# Nanobody variants against a Giardia peptidylprolyl isomerase

The target is a peptidylprolyl isomerase from Giardia, a type of enzyme that speeds cis–trans interconversion of the peptide bond before proline. The site spans strands, helices and loops, and mixes hydrophobic side chains with polar and charged ones.

Target sequence, possibly a single domain: MSLALYKHILRHGDRRTYPQKGSSVLVHYTAAFKNGKVFDSTRFTNKPISFKVGINQTIRAWDIAIPTMSEGEHAILQVPAEFGYGPRGLFEIVPPNTDLIYDIHLVKVLH

Starting nanobody (VHH), 124 residues: EVQLVESGGGLVQPGGSLRLSCAASGFTSRIRVMGWFRQAPGQEREFVALIRFIDDSTDYSDSAKGRFTISRDNAKNTVYLQMNSLKPEDTGVYFCAASQYLTKYLDESAFAYWGQGTQVTVSS

Numbering runs sequentially along each chain and follows no antibody scheme. The target's strands contribute residues such as Y29, F39, D40 and I49, and its helices add W62 and Y85. Its loops supply K47, P48, the stretch from I55 to I59, and a hydrophobic group of L90, F91 and I93.

Every structure and binding effect described here is predicted by computation, and none is measured. Each candidate makes one or more swaps in the working design, the best nanobody so far, and is compared with it. Swapped positions always belong to the binder.

## 1. Y to N at position 101

Y101, in CDR3, lies against target Y29, I49, T58, I59 and W62 and hydrogen bonds to target Y102. Swapping it for N is predicted to diminish binding, so the starting nanobody remains the working design. The candidate cannot be placed reliably on the target, but a short amide probably covers too little of this largely hydrophobic surface.

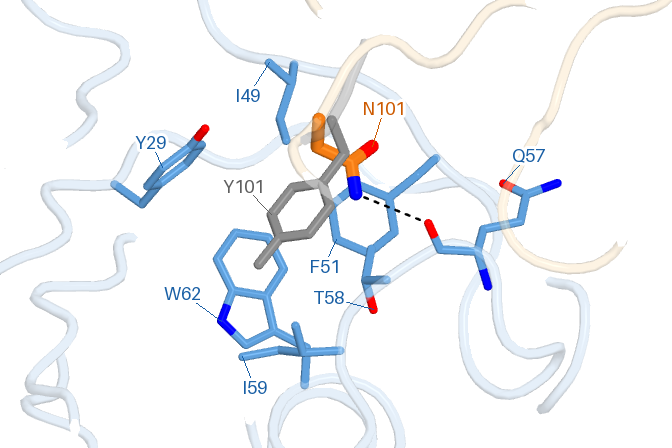
Y to N at position 101, with the old side chain gray, the new one orange, and target residues including I49, I59 and W62 blue. Each close-up shows one of several predicted models, with close polar atoms joined by dashes; the discussion ignores those that don't recur across predictions.

## 2. Positions 30, 101 and 105

This candidate combines R to S at position 30, Y to G at position 101 and Y to R at position 105. R30, in CDR1, hydrogen bonds to the backbone of target P48. In CDR3, Y101 covers the target's I49 and W62 patch, and Y105 rests on target N56.

Computed binding goes down, and the swaps are dropped. The new contacts are uncertain. Losing the ring at 101 is a plausible cause, though the effects cannot be separated.

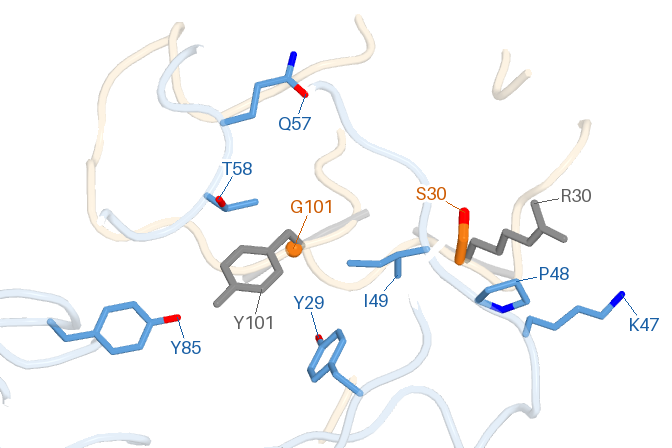
Y to G at position 101 and R to S at position 30, with target K47, P48, I49 and T58.

## 3. T to A at position 103

T103, in CDR3, only grazes target Q57 and L90. The swap to A is predicted to be harmful and is not kept. No dependable binding geometry emerges, and the faint original contacts do not explain the loss.

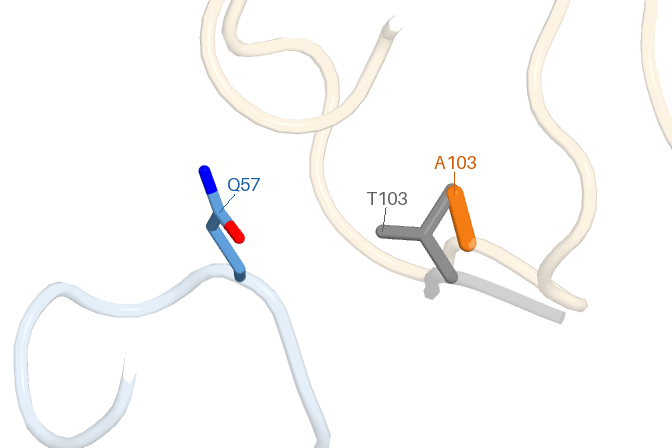
T to A at position 103, beside target Q57.

## 4. T to N at position 103

The same T103, at the fringe of target Q57 and L90, now exchanges its hydroxyl side chain for an amide. Computed binding goes down, so T stays. The position of N is unresolved. Since both A and N fall short, the branched shape of T may help hold CDR3 in its binding conformation.

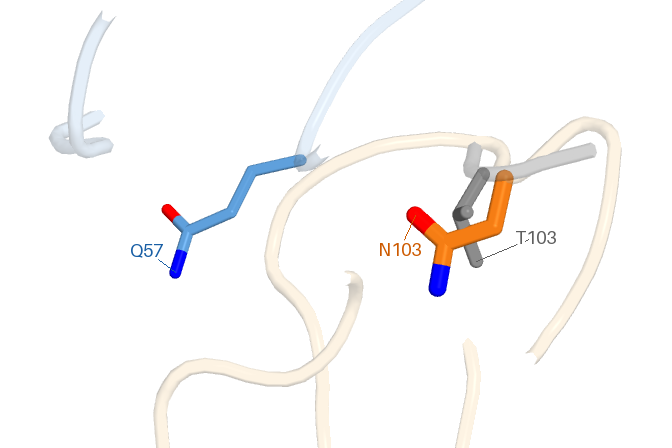
T to N at position 103, beside target Q57.

## 5. Positions 101, 103 and 112

The swaps, all in CDR3, are Y to A at position 101, T to A at position 103 and A to D at position 112. Y101 sits against target I49, I59 and W62, while T103 and A112 brush target Q57.

The set is predicted to diminish binding and is discarded. Its contacts cannot be assigned with confidence. The swap at 103 is already unfavorable alone, and removing the ring at 101 probably costs packing too.

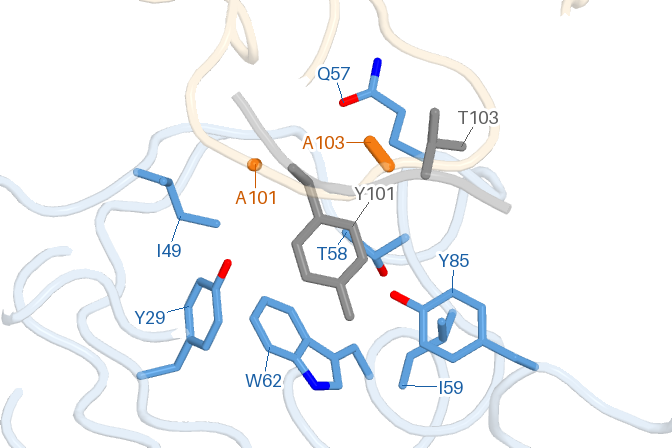
Y to A at position 101 and T to A at position 103, with target I49, Q57 and W62.

## 6. Y to N at position 105

Y105 leans on N56 in a target loop. Replacing it with N is predicted to be harmful, and the working design keeps Y. The model gives no firm placement, but the broad ring may offer target N56 a surface that a small amide cannot.

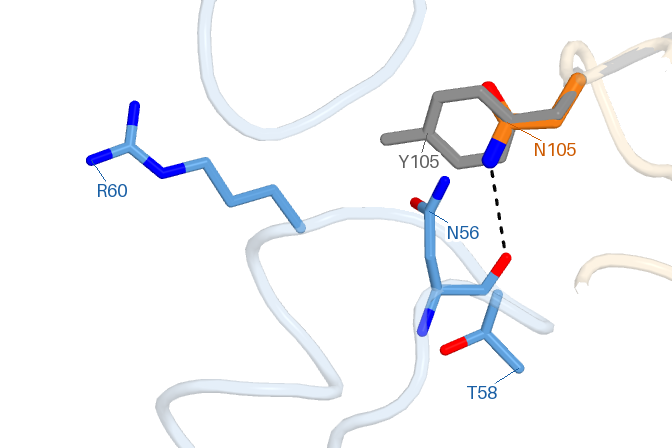
Y to N at position 105, with target N56, T58 and R60.

## 7. I to P at position 54

I54, in CDR2, makes hydrophobic contact with target I93. The swap to P is predicted to be harmless but brings no gain, so I is retained. How the candidate sits is unclear. The contact may be dispensable, or the nonpolar ring of P may stand in for it.

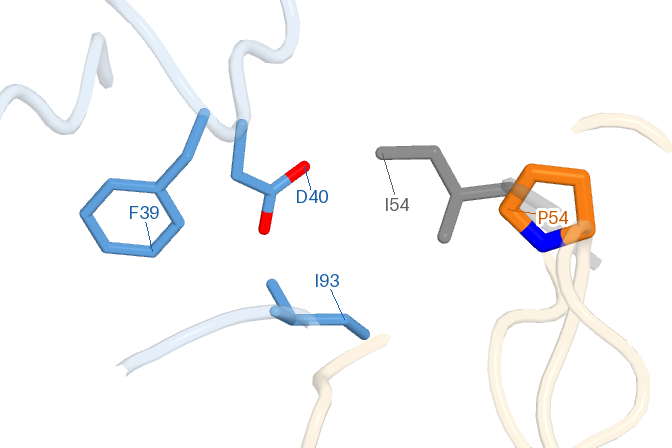
I to P at position 54, with target F39, D40 and I93.

## 8. K to L at position 104

K104, in CDR3, hydrogen bonds to the backbone of target G84 and lies along target Y85. With L here, computed binding goes down, and the swap is rejected. No trustworthy pose is available. L is hydrophobic but has neither the reach nor the amino group of K, which suggests that the bond to G84 matters.

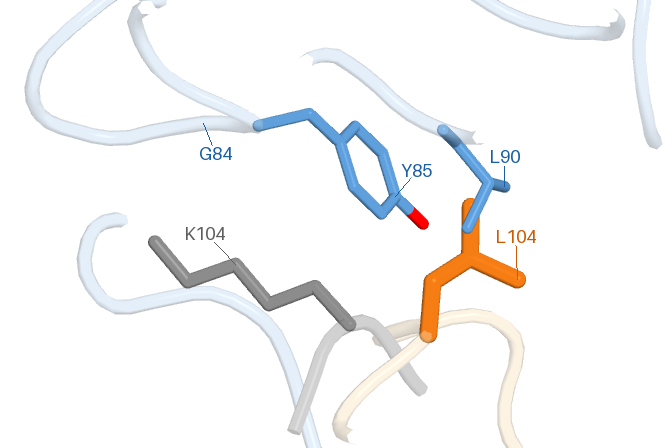
K to L at position 104, overlaid on the working design's pose, with target G84, Y85 and L90.

## 9. A to S at position 110

A110, in CDR3, makes only glancing contact with target N56 and Q57. Adding a hydroxyl with S is predicted to diminish binding, so A stays. The resulting geometry is uncertain, and the contacts offer no clear explanation.

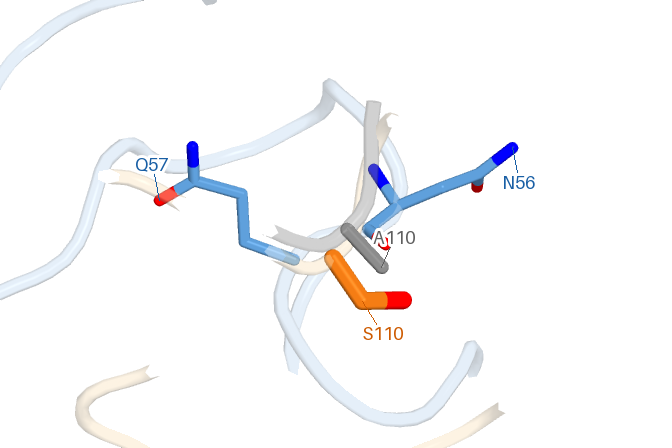
A to S at position 110, overlaid on the working design's pose, with target N56 and Q57.

## 10. R to A at position 52

R52, in CDR2, skims target L90, F91 and I93. The swap to A is predicted to boost binding, and this candidate becomes the working design.

Binder A52 and L50 both now pack against target F91, while binder Y101 loses its contact with target Y29 and its hydrogen bond to target Y102. In this setting, trimming a long, loosely engaged side chain may let the binder settle against the hydrophobic loop.

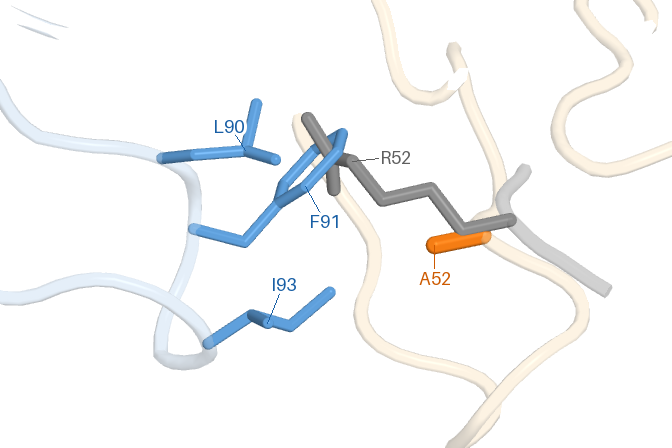
R to A at position 52, with target L90, F91 and I93.

## 11. Positions 30, 101 and 102

The candidate carries R to S at position 30, Y to K at position 101 and L to D at position 102. R30 contacts target K47 and P48, and Y101 covers target I49, T58, I59 and W62. Binder L102 rests against target D40 and L90, and its backbone hydrogen bonds to target Y85.

Computed binding goes down sharply, and nothing is carried forward. No reliable complex results. The swaps at 101 and 102 probably put charges where nonpolar packing is needed, and D102 may also repel target D40.

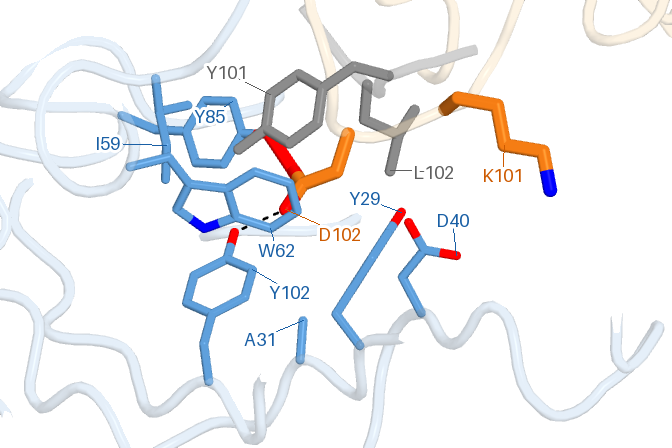
L to D at position 102 and Y to K at position 101, with target D40, I59, W62 and Y85.

## 12. Positions 28, 100 and 102

Here the swaps are T to G at position 28, Q to P at position 100 and L to S at position 102. T28, in CDR1, has no consistent target partner. Q100, in CDR3, touches target I49 and hydrogen bonds to the backbone of target S50, while L102 meets target D40, Y85 and L90.

The combination is predicted to be very harmful and is set aside. Its binding mode is unresolved. P lacks the amide of Q and may distort CDR3, and S offers little hydrophobic surface, but no single swap can be blamed.

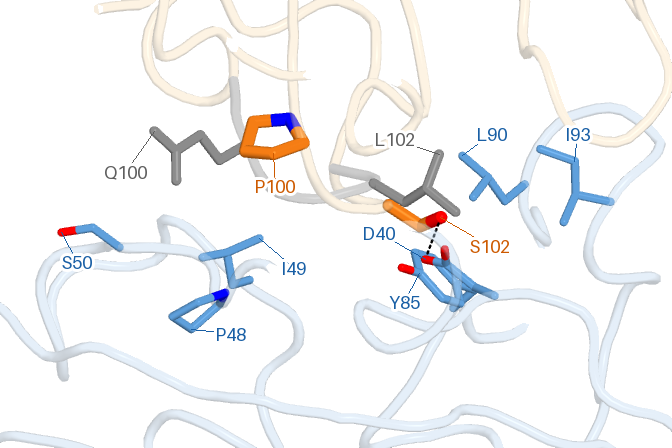
L to S at position 102 and Q to P at position 100, with target D40, I49, S50 and L90.

## 13. Positions 32, 101 and 103

This candidate has R to K at position 32, Y to N at position 101 and T to G at position 103. R32, in CDR1, forms a salt bridge with target D40 and hydrogen bonds to target Y29 and the S41 backbone. Y101 occupies its hydrophobic patch, and T103 grazes target Q57 and L90.

Together the swaps are predicted to diminish binding, leaving the working design unchanged. K32 keeps only the salt bridge, N101 packs only against target I49, and G103 brushes target Q57, I59 and Y85.

Elsewhere, binder Q100 loses target I49 and S50, and binder S57 loses target F91. Binder V33, L106 and S109 gain contacts with target F91, R88 and N56 respectively, which apparently do not make up for the losses.

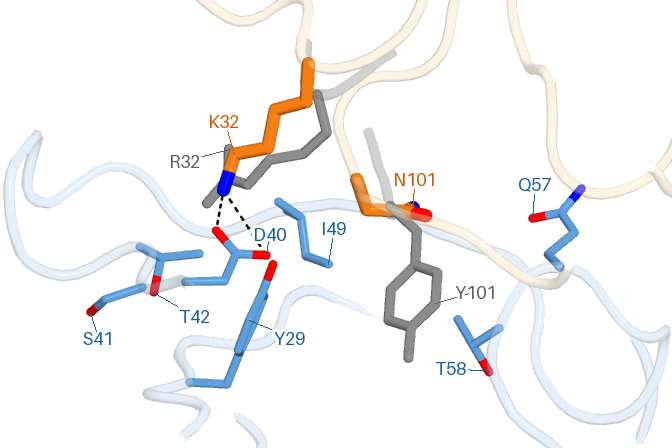
Y to N at position 101 and R to K at position 32, with target Y29, D40, S41 and I49.

## 14. R to S at position 30

R30 lies against target K47 and hydrogen bonds to the backbone of target P48. On its own, the swap to S is predicted to be helpful, and it joins A52 in the working design.

S30 keeps the bond to P48 but leaves K47, and binder I54 loses contact with target I93. A small neutral residue may preserve the useful bond while removing a positive charge from beside K47. The losses in candidates 2 and 11 therefore probably come from their other swaps.

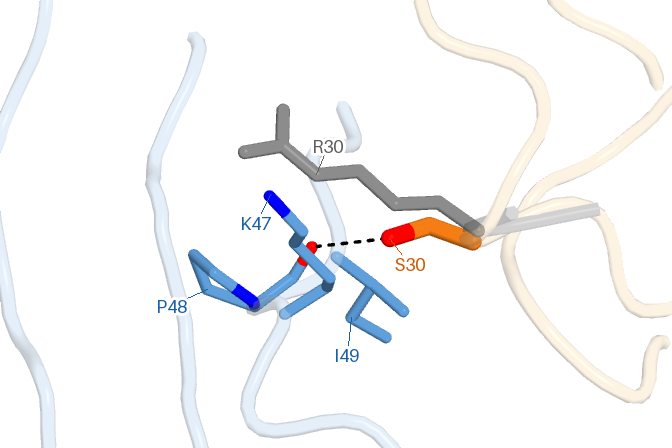
R to S at position 30, with target K47, P48 and I49.

## 15. Positions 101, 103 and 110

The swaps are Y to A at position 101, T to A at position 103 and A to D at position 110. Besides covering its patch, Y101 now hydrogen bonds to target Y85 and the I59 backbone. T103 lightly touches target Q57 and L90, and A110 skims target N56 and Q57.

Computed binding goes down steeply, and the candidate is dropped. Its contacts are too uncertain to describe. Losing the ring and bonds of Y101 likely contributes, although positions 103 and 110 are also sensitive when changed alone.

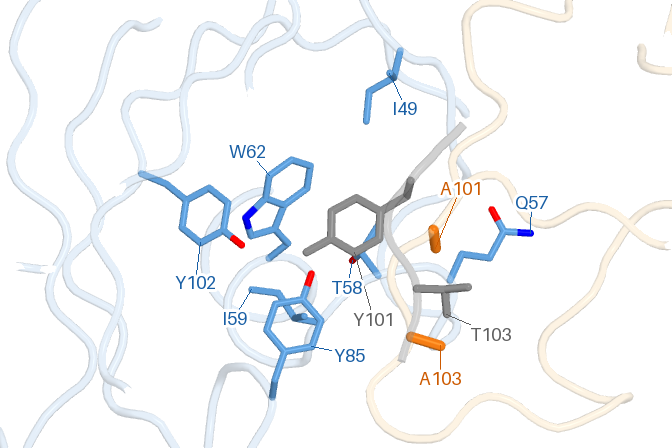
Y to A at position 101 and T to A at position 103, with target Q57, I59, W62 and Y85.

## 16. Positions 30, 101 and 110

This candidate combines S to R at position 30, Y to F at position 101 and A to D at position 110. S30 bonds to the backbone of target P48, Y101 both packs and hydrogen bonds around target I59, and A110 borders target N56 and Q57.

The set is predicted to diminish binding greatly and is not adopted. The model settles on no clear arrangement. R30 undoes a favorable swap, F lacks the hydroxyl of Y, and D adds bulk and charge where even S is disfavored. Any of these could contribute, so whether F alone is tolerated remains open.

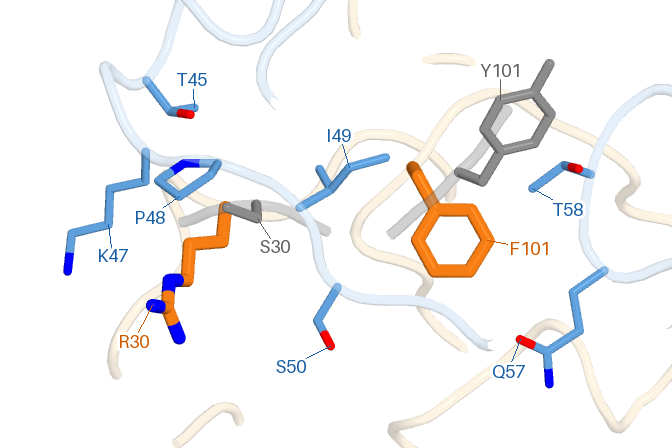
Y to F at position 101 and S to R at position 30, with target K47, P48, I49 and T58.

## 17. Positions 29, 52 and 55

The swaps are S to D at position 29, A to R at position 52 and D to G at position 55. S29, in CDR1, now only just reaches target K47. In CDR2, A52 rests on target F91 and D55 on target I93.

Computed binding goes up, and all three swaps enter the working design. D29 still only grazes target K47, R52 packs against target L90 and I93, and G55 has no stable partner. Binder I54 regains target I93. Binder S57 also meets I93, and trades packing on target F91 for a hydrogen bond to its backbone. Binder L50 leaves F91, and Y101 loses its bond to the target I59 backbone.

G55 may let CDR2 adjust so that R52 packs well, which would reconcile this result with candidate 10. D29 may also complement the charge of target K47, though no salt bridge appears. Neither effect is isolated.

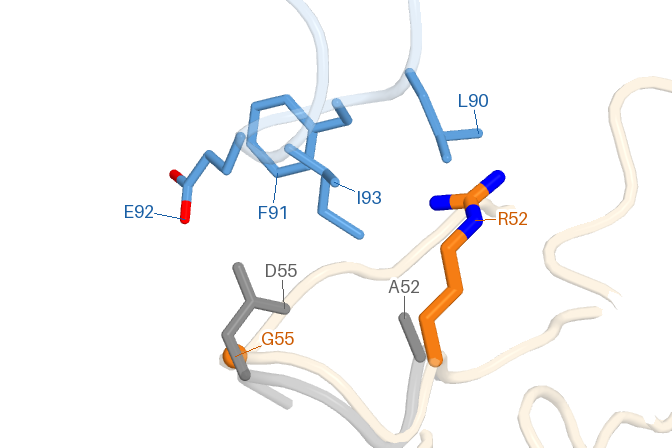
A to R at position 52 and D to G at position 55, with target L90, F91, E92 and I93.

## The best design and what the target favors

Candidate 17 ranks highest overall: EVQLVESGGGLVQPGGSLRLSCAASGFTDSIRVMGWFRQAPGQEREFVALIRFIGDSTDYSDSAKGRFTISRDNAKNTVYLQMNSLKPEDTGVYFCAASQYLTKYLDESAFAYWGQGTQVTVSS

It differs from the start by S to D at position 29, R to S at position 30 and D to G at position 55. Together these are predicted to boost binding greatly, with moderate confidence in the modelled interface.

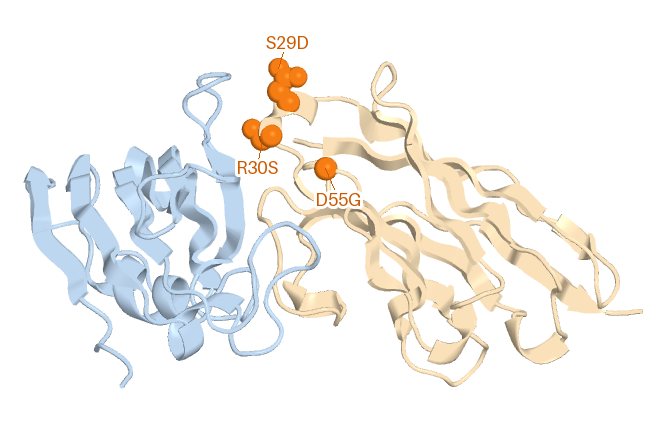
The final complex, with the target pale blue, the binder pale orange and the side chains that differ from the start as orange spheres.

The predictions favor an interface built around CDR3. It uses a large aromatic Y101 against target I49, T58, I59 and W62, and a hydrophobic L102 against target F39, D40 and L90. The long polar side chains of Q100 and K104 suit hydrogen bonding to the target backbone at S50 and G84, and the ring of Y105 covers target N56. Binder T103 and A110 are preferred to the alternatives tried, despite their slight contacts.

In CDR1, the favored design has R32 paired with target D40 and bonded to target Y29 and S41, and a small polar S30 beside target P48. CDR2 appears more adaptable, with A or R at position 52 able to pack against the target loop from L90 to I93, depending on the surrounding sequence.

The predictions argue against shrinking Y101 or Y105, or replacing K104 with the nonpolar L. Charges at positions 101, 102 or 110, S at 102 and P at 100 also look best avoided, though that evidence comes only from combined swaps.